# Side-chain edits to a minibinder against TraR

The target is the conjugal transfer protein TraR from Rhodospirillales, and the binder is a helical miniprotein of 69 residues. All structures and outcomes here are computed predictions, and none has been verified by experiment.

Target sequence: MTDRKDIDLAKLRTRLEERRAEILAHSTHSEDYRKPVELDQQAVGRLSRMDALQNQEMHLEQERRRAIELERIEKTLKRMDDDEYGHCHNCGELIQAKRLEFDPTTPLCVDCADHVSHV

Starting design: SDEAKKALEEFKKELENNDLDELQLWKLIKKFEKENPGSAADFFETLFSYTLDKEKIIKAIDLFIDILN

A model of the two together, with the target as the first chain:
């Protein structure tokens, strides 16, 4: 039961819980962007049509990334509950404190993330 | 790496020097990802997880650069 002194686990947990709530609230609000874009092609012109499609693509990508983040948050909270938080899934070493401060859900230390970033 | 750090510093300056709406910000992010494949991929996995917010992105860049040091 070693408790790291270079991170504030309670603060990180609070951040994750607040972020989870934000994601869940945003998903309910952003549902309209999941529907196909319905545009009158003759009334909207080519440039406006491109922007509308790009806007839809942007919101769909944001939605996918929020779903991924939510899953990572749930897994991270479970690891905190199981007293397993803060170790790199690839090499087993402690993940750097600043990296956990940036992304509390990261499964990898800086070195391992750097080695797999090109896949 | 030094390439990722330099690229993110340039990206930050683009954000600071421009008043971008959400779609313009997203387009700039996609352009940066295309031009810098793999250099900052870890950073970008988090950025699109909710509404795009220029100030939050700038803060995240500063923190990530600090990690790379």
């Amino acid at each position: 039961m070693t408790d790291r002194k270079d991170i504030d686990l309670a603060k990180l947990r609070t951040r994750l819980e607040e972020r989870r709530a934000e994601i869940l609230a945003h998903s309910t609000h952003s549902e309209d962007y999941r529907k196909p874009v319905e545009l009158d092609q003759q009334a909207v012109g080519r440039l406006s049509r491109m922007d509308a499609l790009q806007n839809q693509e942007m919101h769909l990508e944001q939605e996918r990334r929020r779903a991924i983040e939510l899953e990572r948050i749930e897994k991270t909270l479970k690891r905190m509950d199981d007293d397993e938080y803060g170790h790199c899934h690839n090499c087993g070493e402690l993940i750097q404190a600043k990296r956990l401060e940036f992304d509390p859900t990261t499964p990898l230390c800086v070195d391992c993330a750097d080695h797999v970033s090109h896949v | 790496s030094d390439e990722a750090k330099k690229a993110l510093e340039e990206f930050k300056k683009e954000l600071e020097n421009n008043d971008l709406d959400e779609l313009q910000l997203w387009k700039l992010i996609k352009k940066f990802e295309k031009e810098n494949p793999g250099s900052a991929a870890d950073f970008f996995e988090t950025l699109f997880s909710y509404t795009l917010d220029k100030e939050k992105i700038i803060k995240a860049i500063d923190l990530f650069i600090d990690i790379l040091n």

Binder helix 2 lies along a target helix, with E22, L23 and W26 covering the stretch from target D51 to M58. Binder K27, K30 and E33 form salt bridges with target D51, E61 and R65, respectively.

Helix 3 faces an arginine-rich surface. Binder D42 pairs with target R99, binder E45 pairs with target R72, and binder F48, S49 and Y50 sit among target R19, Q62, R65, R66 and E69. Binder F43, together with F64 and I67 of helix 4, surrounds target F102, while binder D66 pairs with target K98.

Each variant is built on and compared with the best design so far, called the template. Edits always name binder residues.

## 1. F48N

The F48N variant's predicted grip on the target is about as tight as before. On helix 3, the small amide rests against target R65 just as the phenyl ring does, suggesting that this contact needs no aromatic group. The starting design remains the template.

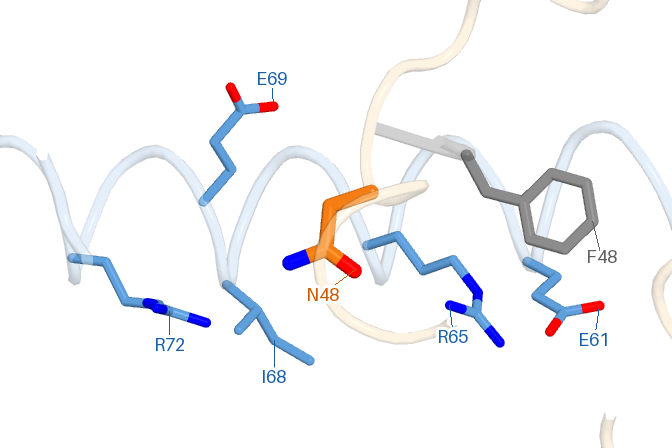
F48N near target E61, R65, E69 and R72, with the old side chain in gray, the new one in orange and target residues in blue. Here and below, any dashes link polar atoms that lie close in one sampled model; some don't hold up in repeat predictions, and the text doesn't count them.

## 2. S49W+Y50W

In the model, S49W+Y50W appears to compromise binding severely. In the template, binder S49 hydrogen-bonds to target R19 and E69, and binder Y50 lies against target R19 and R66. The variant has no reliable placement on the target. Two indoles probably crowd this polar face of helix 3, though their effects cannot be separated. Neither is kept.

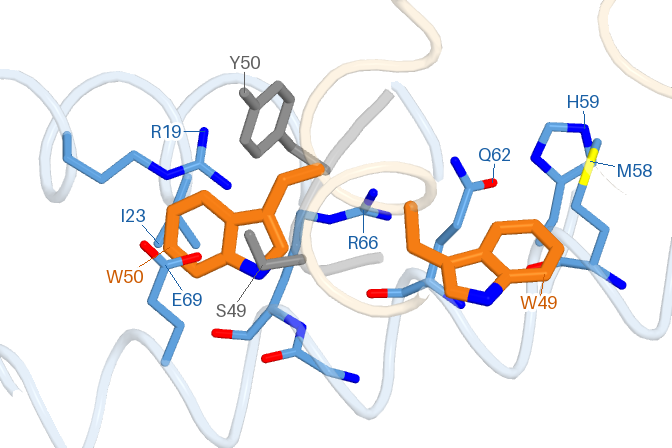
S49W+Y50W laid onto the template's pose, near target R19, Q62, R65, R66 and E69.

## 3. E22M+E45V

E22M+E45V is predicted to render the binder less sticky toward the target. Binder E22 on helix 2 originally touches target M58, and binder E45 on helix 3 pairs with target R72. Valine cannot form that salt bridge, which is one plausible cost, but the new pose is too uncertain to read and neither edit is isolated. The template stands.

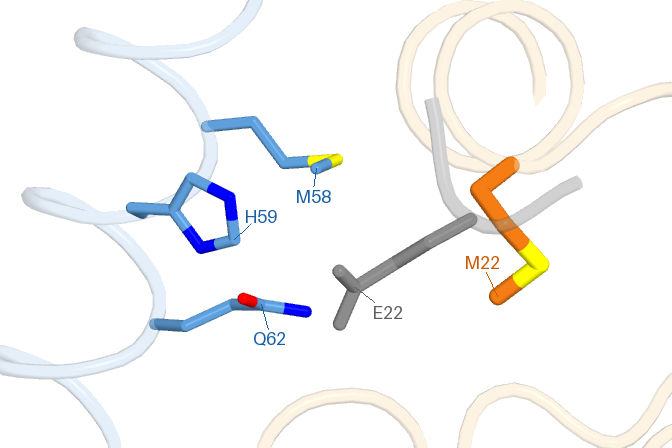
E22M beside target M58, H59 and Q62.

## 4. F44Y+F48Y

The F44Y+F48Y variant's computed grip is essentially unchanged. Each helix 3 ring gains a hydroxyl. Binder position 44 loses a marginal contact with target R65, while binder Y48 still leans on that arginine. Elsewhere, binder L63 settles against target F102. The hydroxyls find no evident partner, and the edits are not carried forward.

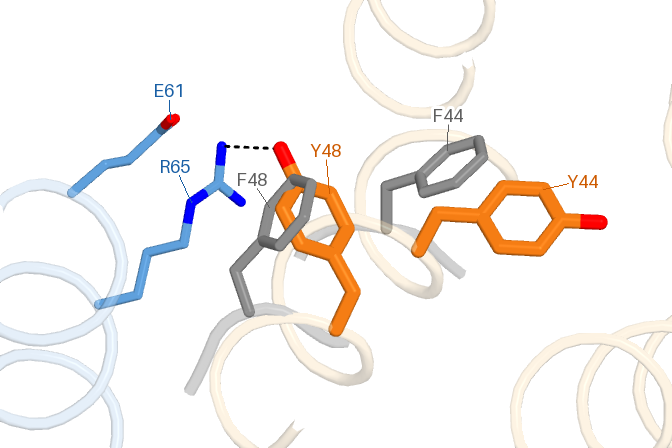
F44Y+F48Y near target E61 and R65.

## 5. D66Q

By prediction, D66Q appears to be neutral for binding. Binder D66 on helix 4 forms a salt bridge with target K98, whereas the uncharged glutamine makes no lasting contact. The bridge seems to contribute little, as is common for ion pairs that compete with water. D66 stays.

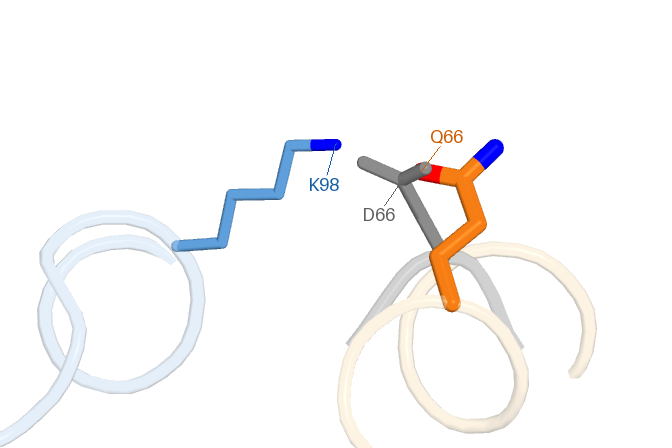
D66Q beside target K98.

## 6. L23N

L23N leaves the binder less sticky in the model. The helix 2 leucine lies against target D51 and Q54, and with asparagine the binder finds no dependable pose. A shorter, polar side chain probably gives up useful packing, even though these neighbors are themselves polar. The edit is dropped.

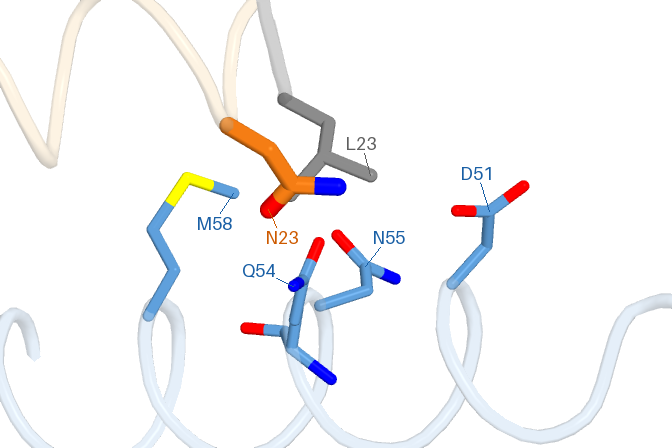
L23N near target D51, Q54, N55 and M58.

## 7. F48Y+I67P

The F48Y+I67P variant's expected grip is about the same as the template's. Binder Y48 only grazes target R65 and E69. On helix 4, P67 keeps the isoleucine's contact with target K98 but loses target F102. Proline usually disrupts a helix, and may be tolerated here because the chain is nearly at its end. Neither edit is kept.

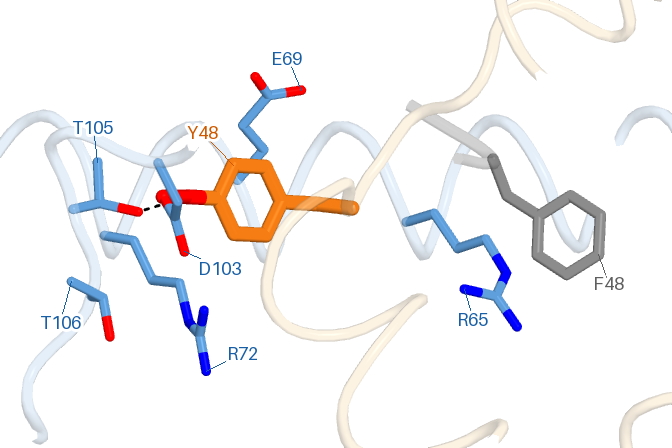
F48Y, with the old binder laid onto the new pose, near target R65, E69 and R72.

## 8. L63E

In the calculation, L63E appears to boost binding. The helix 4 leucine hardly reaches target F102, whereas glutamate packs against it, presumably through its methylene groups with the charge left in water. Binder S1 and S39 also gain hydrogen bonds to target D114, so the benefit may partly reflect a shift in how the binder sits. This variant becomes the template.

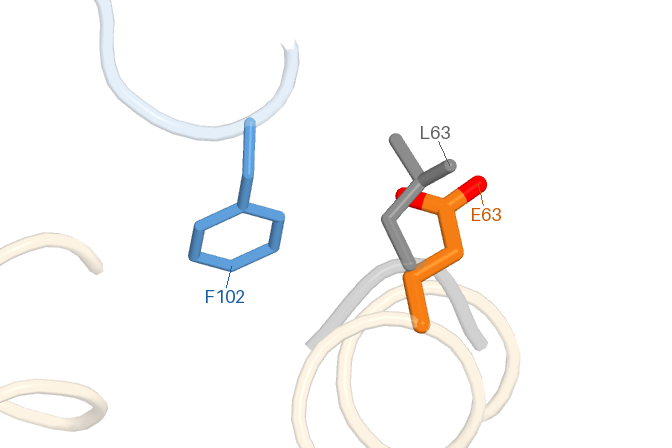
L63E beside target F102.

## 9. K30R

K30R makes the binder neither noticeably more nor less sticky in the prediction. The helix 2 lysine pairs with target E61 while lying near the like charge of target R65. Arginine keeps the bridge without that close approach, but binder S1 loses its backbone hydrogen bond to target D114. Either cation seems adequate, and K30 stays.

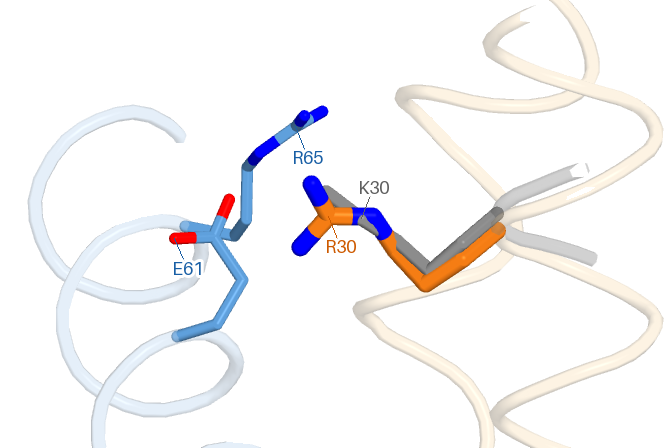
K30R near target E61 and R65.

## 10. F48Q

The F48Q variant's modelled grip roughly matches the template's. Glutamine preserves the packing on target R65 and adds a hydrogen bond to it. Other contacts appear, including binder K30 against target E61, while binder L52 leaves target M58. These exchanges bring no clear net gain, and the template is unchanged.

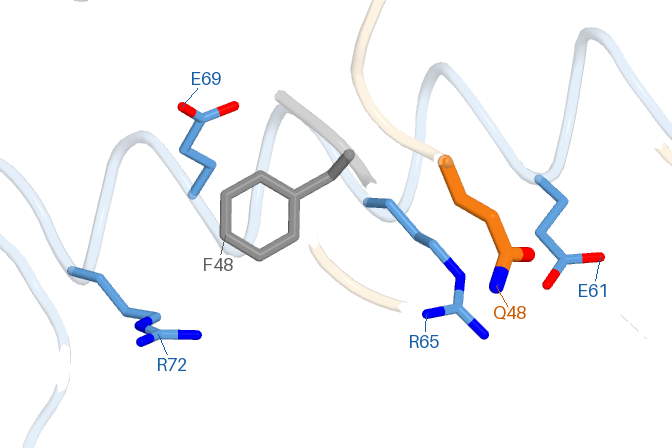
F48Q near target E61, R65, E69 and R72.

## 11. L68V

As modelled, L68V appears to weaken binding. The leucine at the end of helix 4 just brushes target V110, and the shorter valine holds no contact. Binder S1 loses its backbone bond to target D114, although binder S49 gains packing on target R66. So faint a direct contact explains little, and valine's lower helix propensity may contribute. L68 stays.

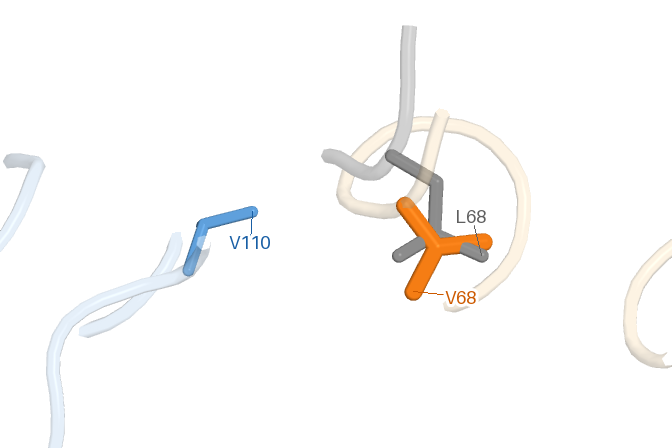
L68V beside target V110.

## 12. L47V+Y50Q

L47V+Y50Q is expected to render the binder stickier. On helix 3, L47 has no stable target contact, but V47 packs against target F102. Binder Y50, which in this template only skims target F102, becomes a glutamine lightly touching target R19 and E69.

Elsewhere, binder L23 reaches target M58, binder E45 pairs with target R65, and binder S39 gains a backbone bond to target D114. Fuller burial of the target's phenyl ring and a better polar match at binder position 50 are both plausible causes, and neither edit can be credited alone. Both enter the template.

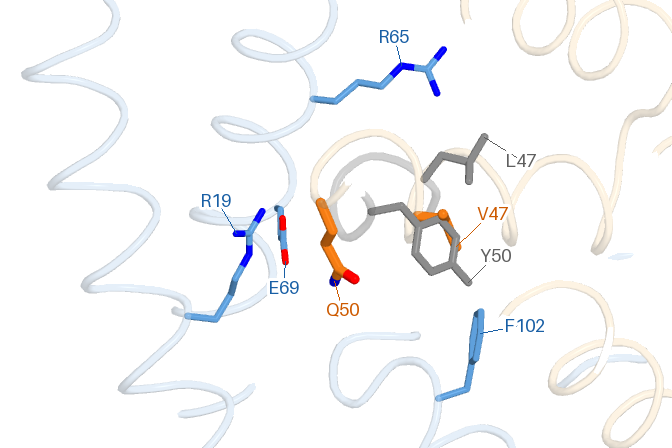
L47V+Y50Q near target R19, R65, E69 and F102.

## 13. D66Y

The D66Y variant's predicted grip is looser than before. Tyrosine still lies against target K98, with a backbone hydrogen bond replacing the salt bridge. Binder V47 and A60 come away from target F102, and binder L23 from target M58. Since D66Q removes the charge at no clear cost on an earlier template, the ring's bulk is the likelier problem. The edit is dropped.

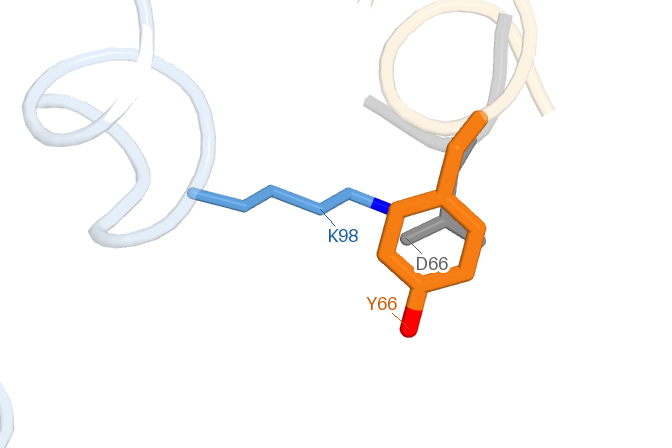
D66Y beside target K98.

## 14. T46I

In the model, T46I appears to leave binding about where it is. The helix 3 threonine touches target F102 and D103 and hydrogen-bonds to the latter. Isoleucine gives up that bond but extends the packing to target E69. Binder Q50 gains a hydrogen bond to target E69, while binder L23 loses target M58. The changes seem to cancel, and T46 stays.

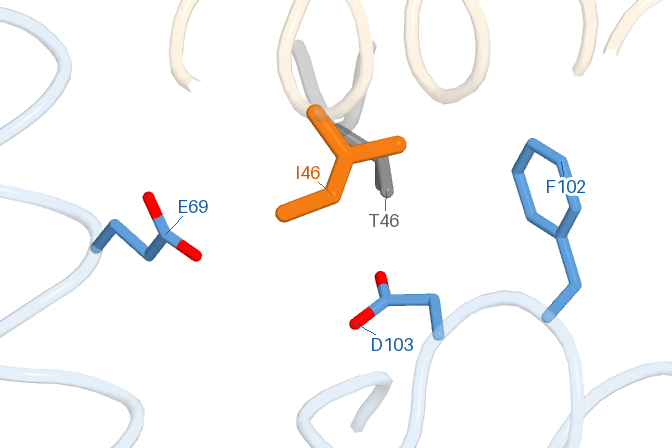
T46I near target E69, F102 and D103.

## 15. L23V+F44V

L23V+F44V lowers the binder's computed stickiness. Binder V23 keeps target Q54 but trades target M58 for N55. Binder position 44 loses its backbone hydrogen bond to target R65, and binder E45 loses its bridge to the same arginine. Together with L23N, this suggests that position 23 benefits from leucine's reach, although F44V may share the cost. The template stands.

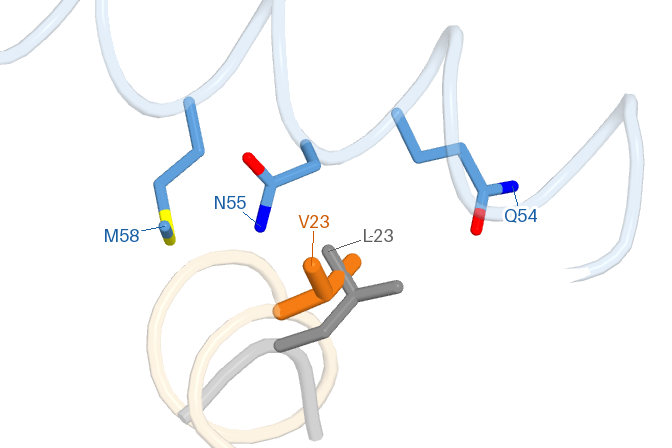
L23V near target Q54, N55 and M58.

## 16. F64N

The F64N variant is predicted to hold the target more loosely. Asparagine on helix 4 still touches target F102, but offers far less nonpolar surface than a ring. Binder A60 leaves target F102, binder L23 leaves target M58, and binder I67 loses a backbone bond to target Q96. The phenylalanine probably supports the surrounding packing, and it stays.

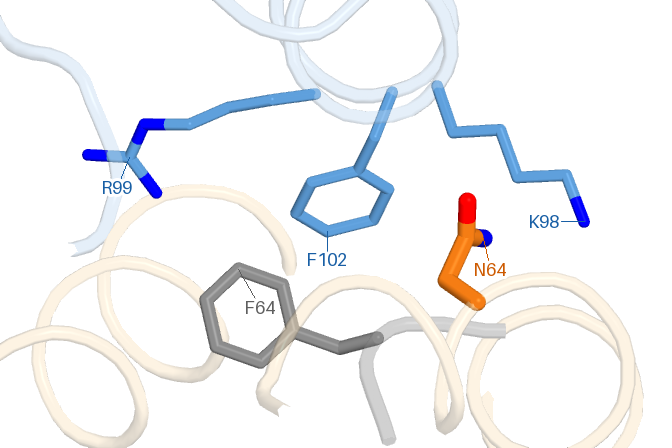
F64N near target K98, R99 and F102.

## 17. F44G

By prediction, F44G appears to boost binding greatly. Binder F44 makes a backbone hydrogen bond to target R65, while glycine has no persistent target contact. Binder E45 switches from target R65 to R72, binder S49 packs against target E69, and binder F48 exchanges packing on target Q62 for a backbone hydrogen bond. Binder S39 loses its backbone bond to target D114.

Removing the side chain may let helix 3 seat differently, in a way tyrosine and valine do not allow, but the contacts alone do not explain so large a gain. F44G joins the template.

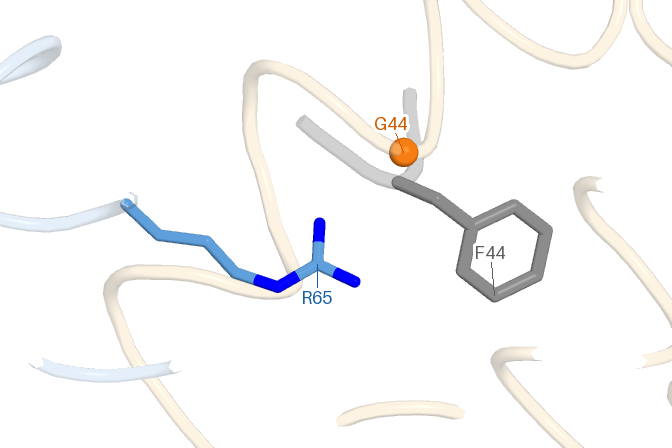
F44G beside target R65.

## 18. D42Q+F48Y

D42Q+F48Y renders the binder less sticky in the calculation. On helix 3, Q42 replaces the salt bridge to target R99 with a hydrogen bond and touches target A113. Binder Y48 keeps the phenylalanine's contacts with target Q62 and R65, and binder Q50 gains packing on target R19. Earlier variants containing F48Y are neutral, so the lost charge is the likelier cause, though it is not tested alone. Neither edit is kept.

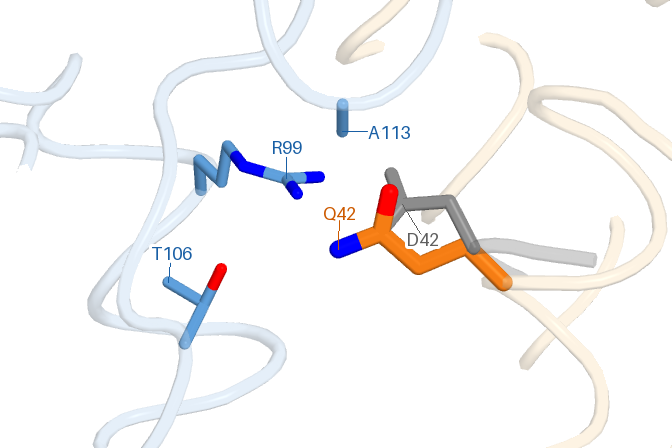
D42Q near target R99, T106 and A113.

## The final design and what the target wants

The best design carries F44G+L47V+Y50Q+L63E. Its predicted binding is far better than that of the starting design, and its interface is modelled with confidence.

Final sequence: SDEAKKALEEFKKELENNDLDELQLWKLIKKFEKENPGSAADFGETVFSQTLDKEKIIKAIDEFIDILN

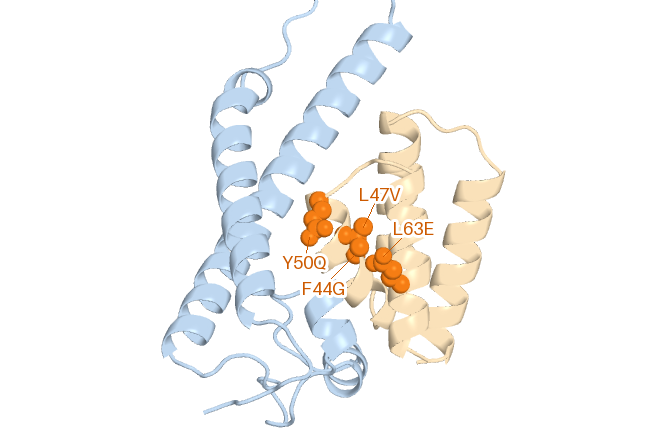
The whole final complex, with the target in pale blue, the binder in pale orange and side chains that differ from the start as orange spheres.

The predictions favor a largely nonpolar enclosure for target F102, built from binder F43, T46, V47, A60, F64, I67 and probably the aliphatic stem of E63. Phenylalanine is preferred to asparagine at position 64, and glutamate to leucine at 63. A second patch places binder E22, L23, W26 and L52 around target M58, with leucine the best side chain tried at 23.

Between and beside these patches, the target's arginines are met by acids: binder E33 for target R65, binder D42 for target R99 and binder E45 for target R72. Along binder helix 3, the predictions favor glycine at 44, retain a small hydrogen-bonding serine at 49, and favor V47 and Q50 as a pair. Binder position 48 accepts rings or amides, 30 accepts lysine or arginine, and 46 accepts threonine or isoleucine.

The predictions argue against paired tryptophans at binder positions 49 and 50, tyrosine at 66, and shorter side chains at 23, 64 or 68. They also disfavor removing the acids at 22, 42 and 45, with the caution that this evidence comes only from combined edits.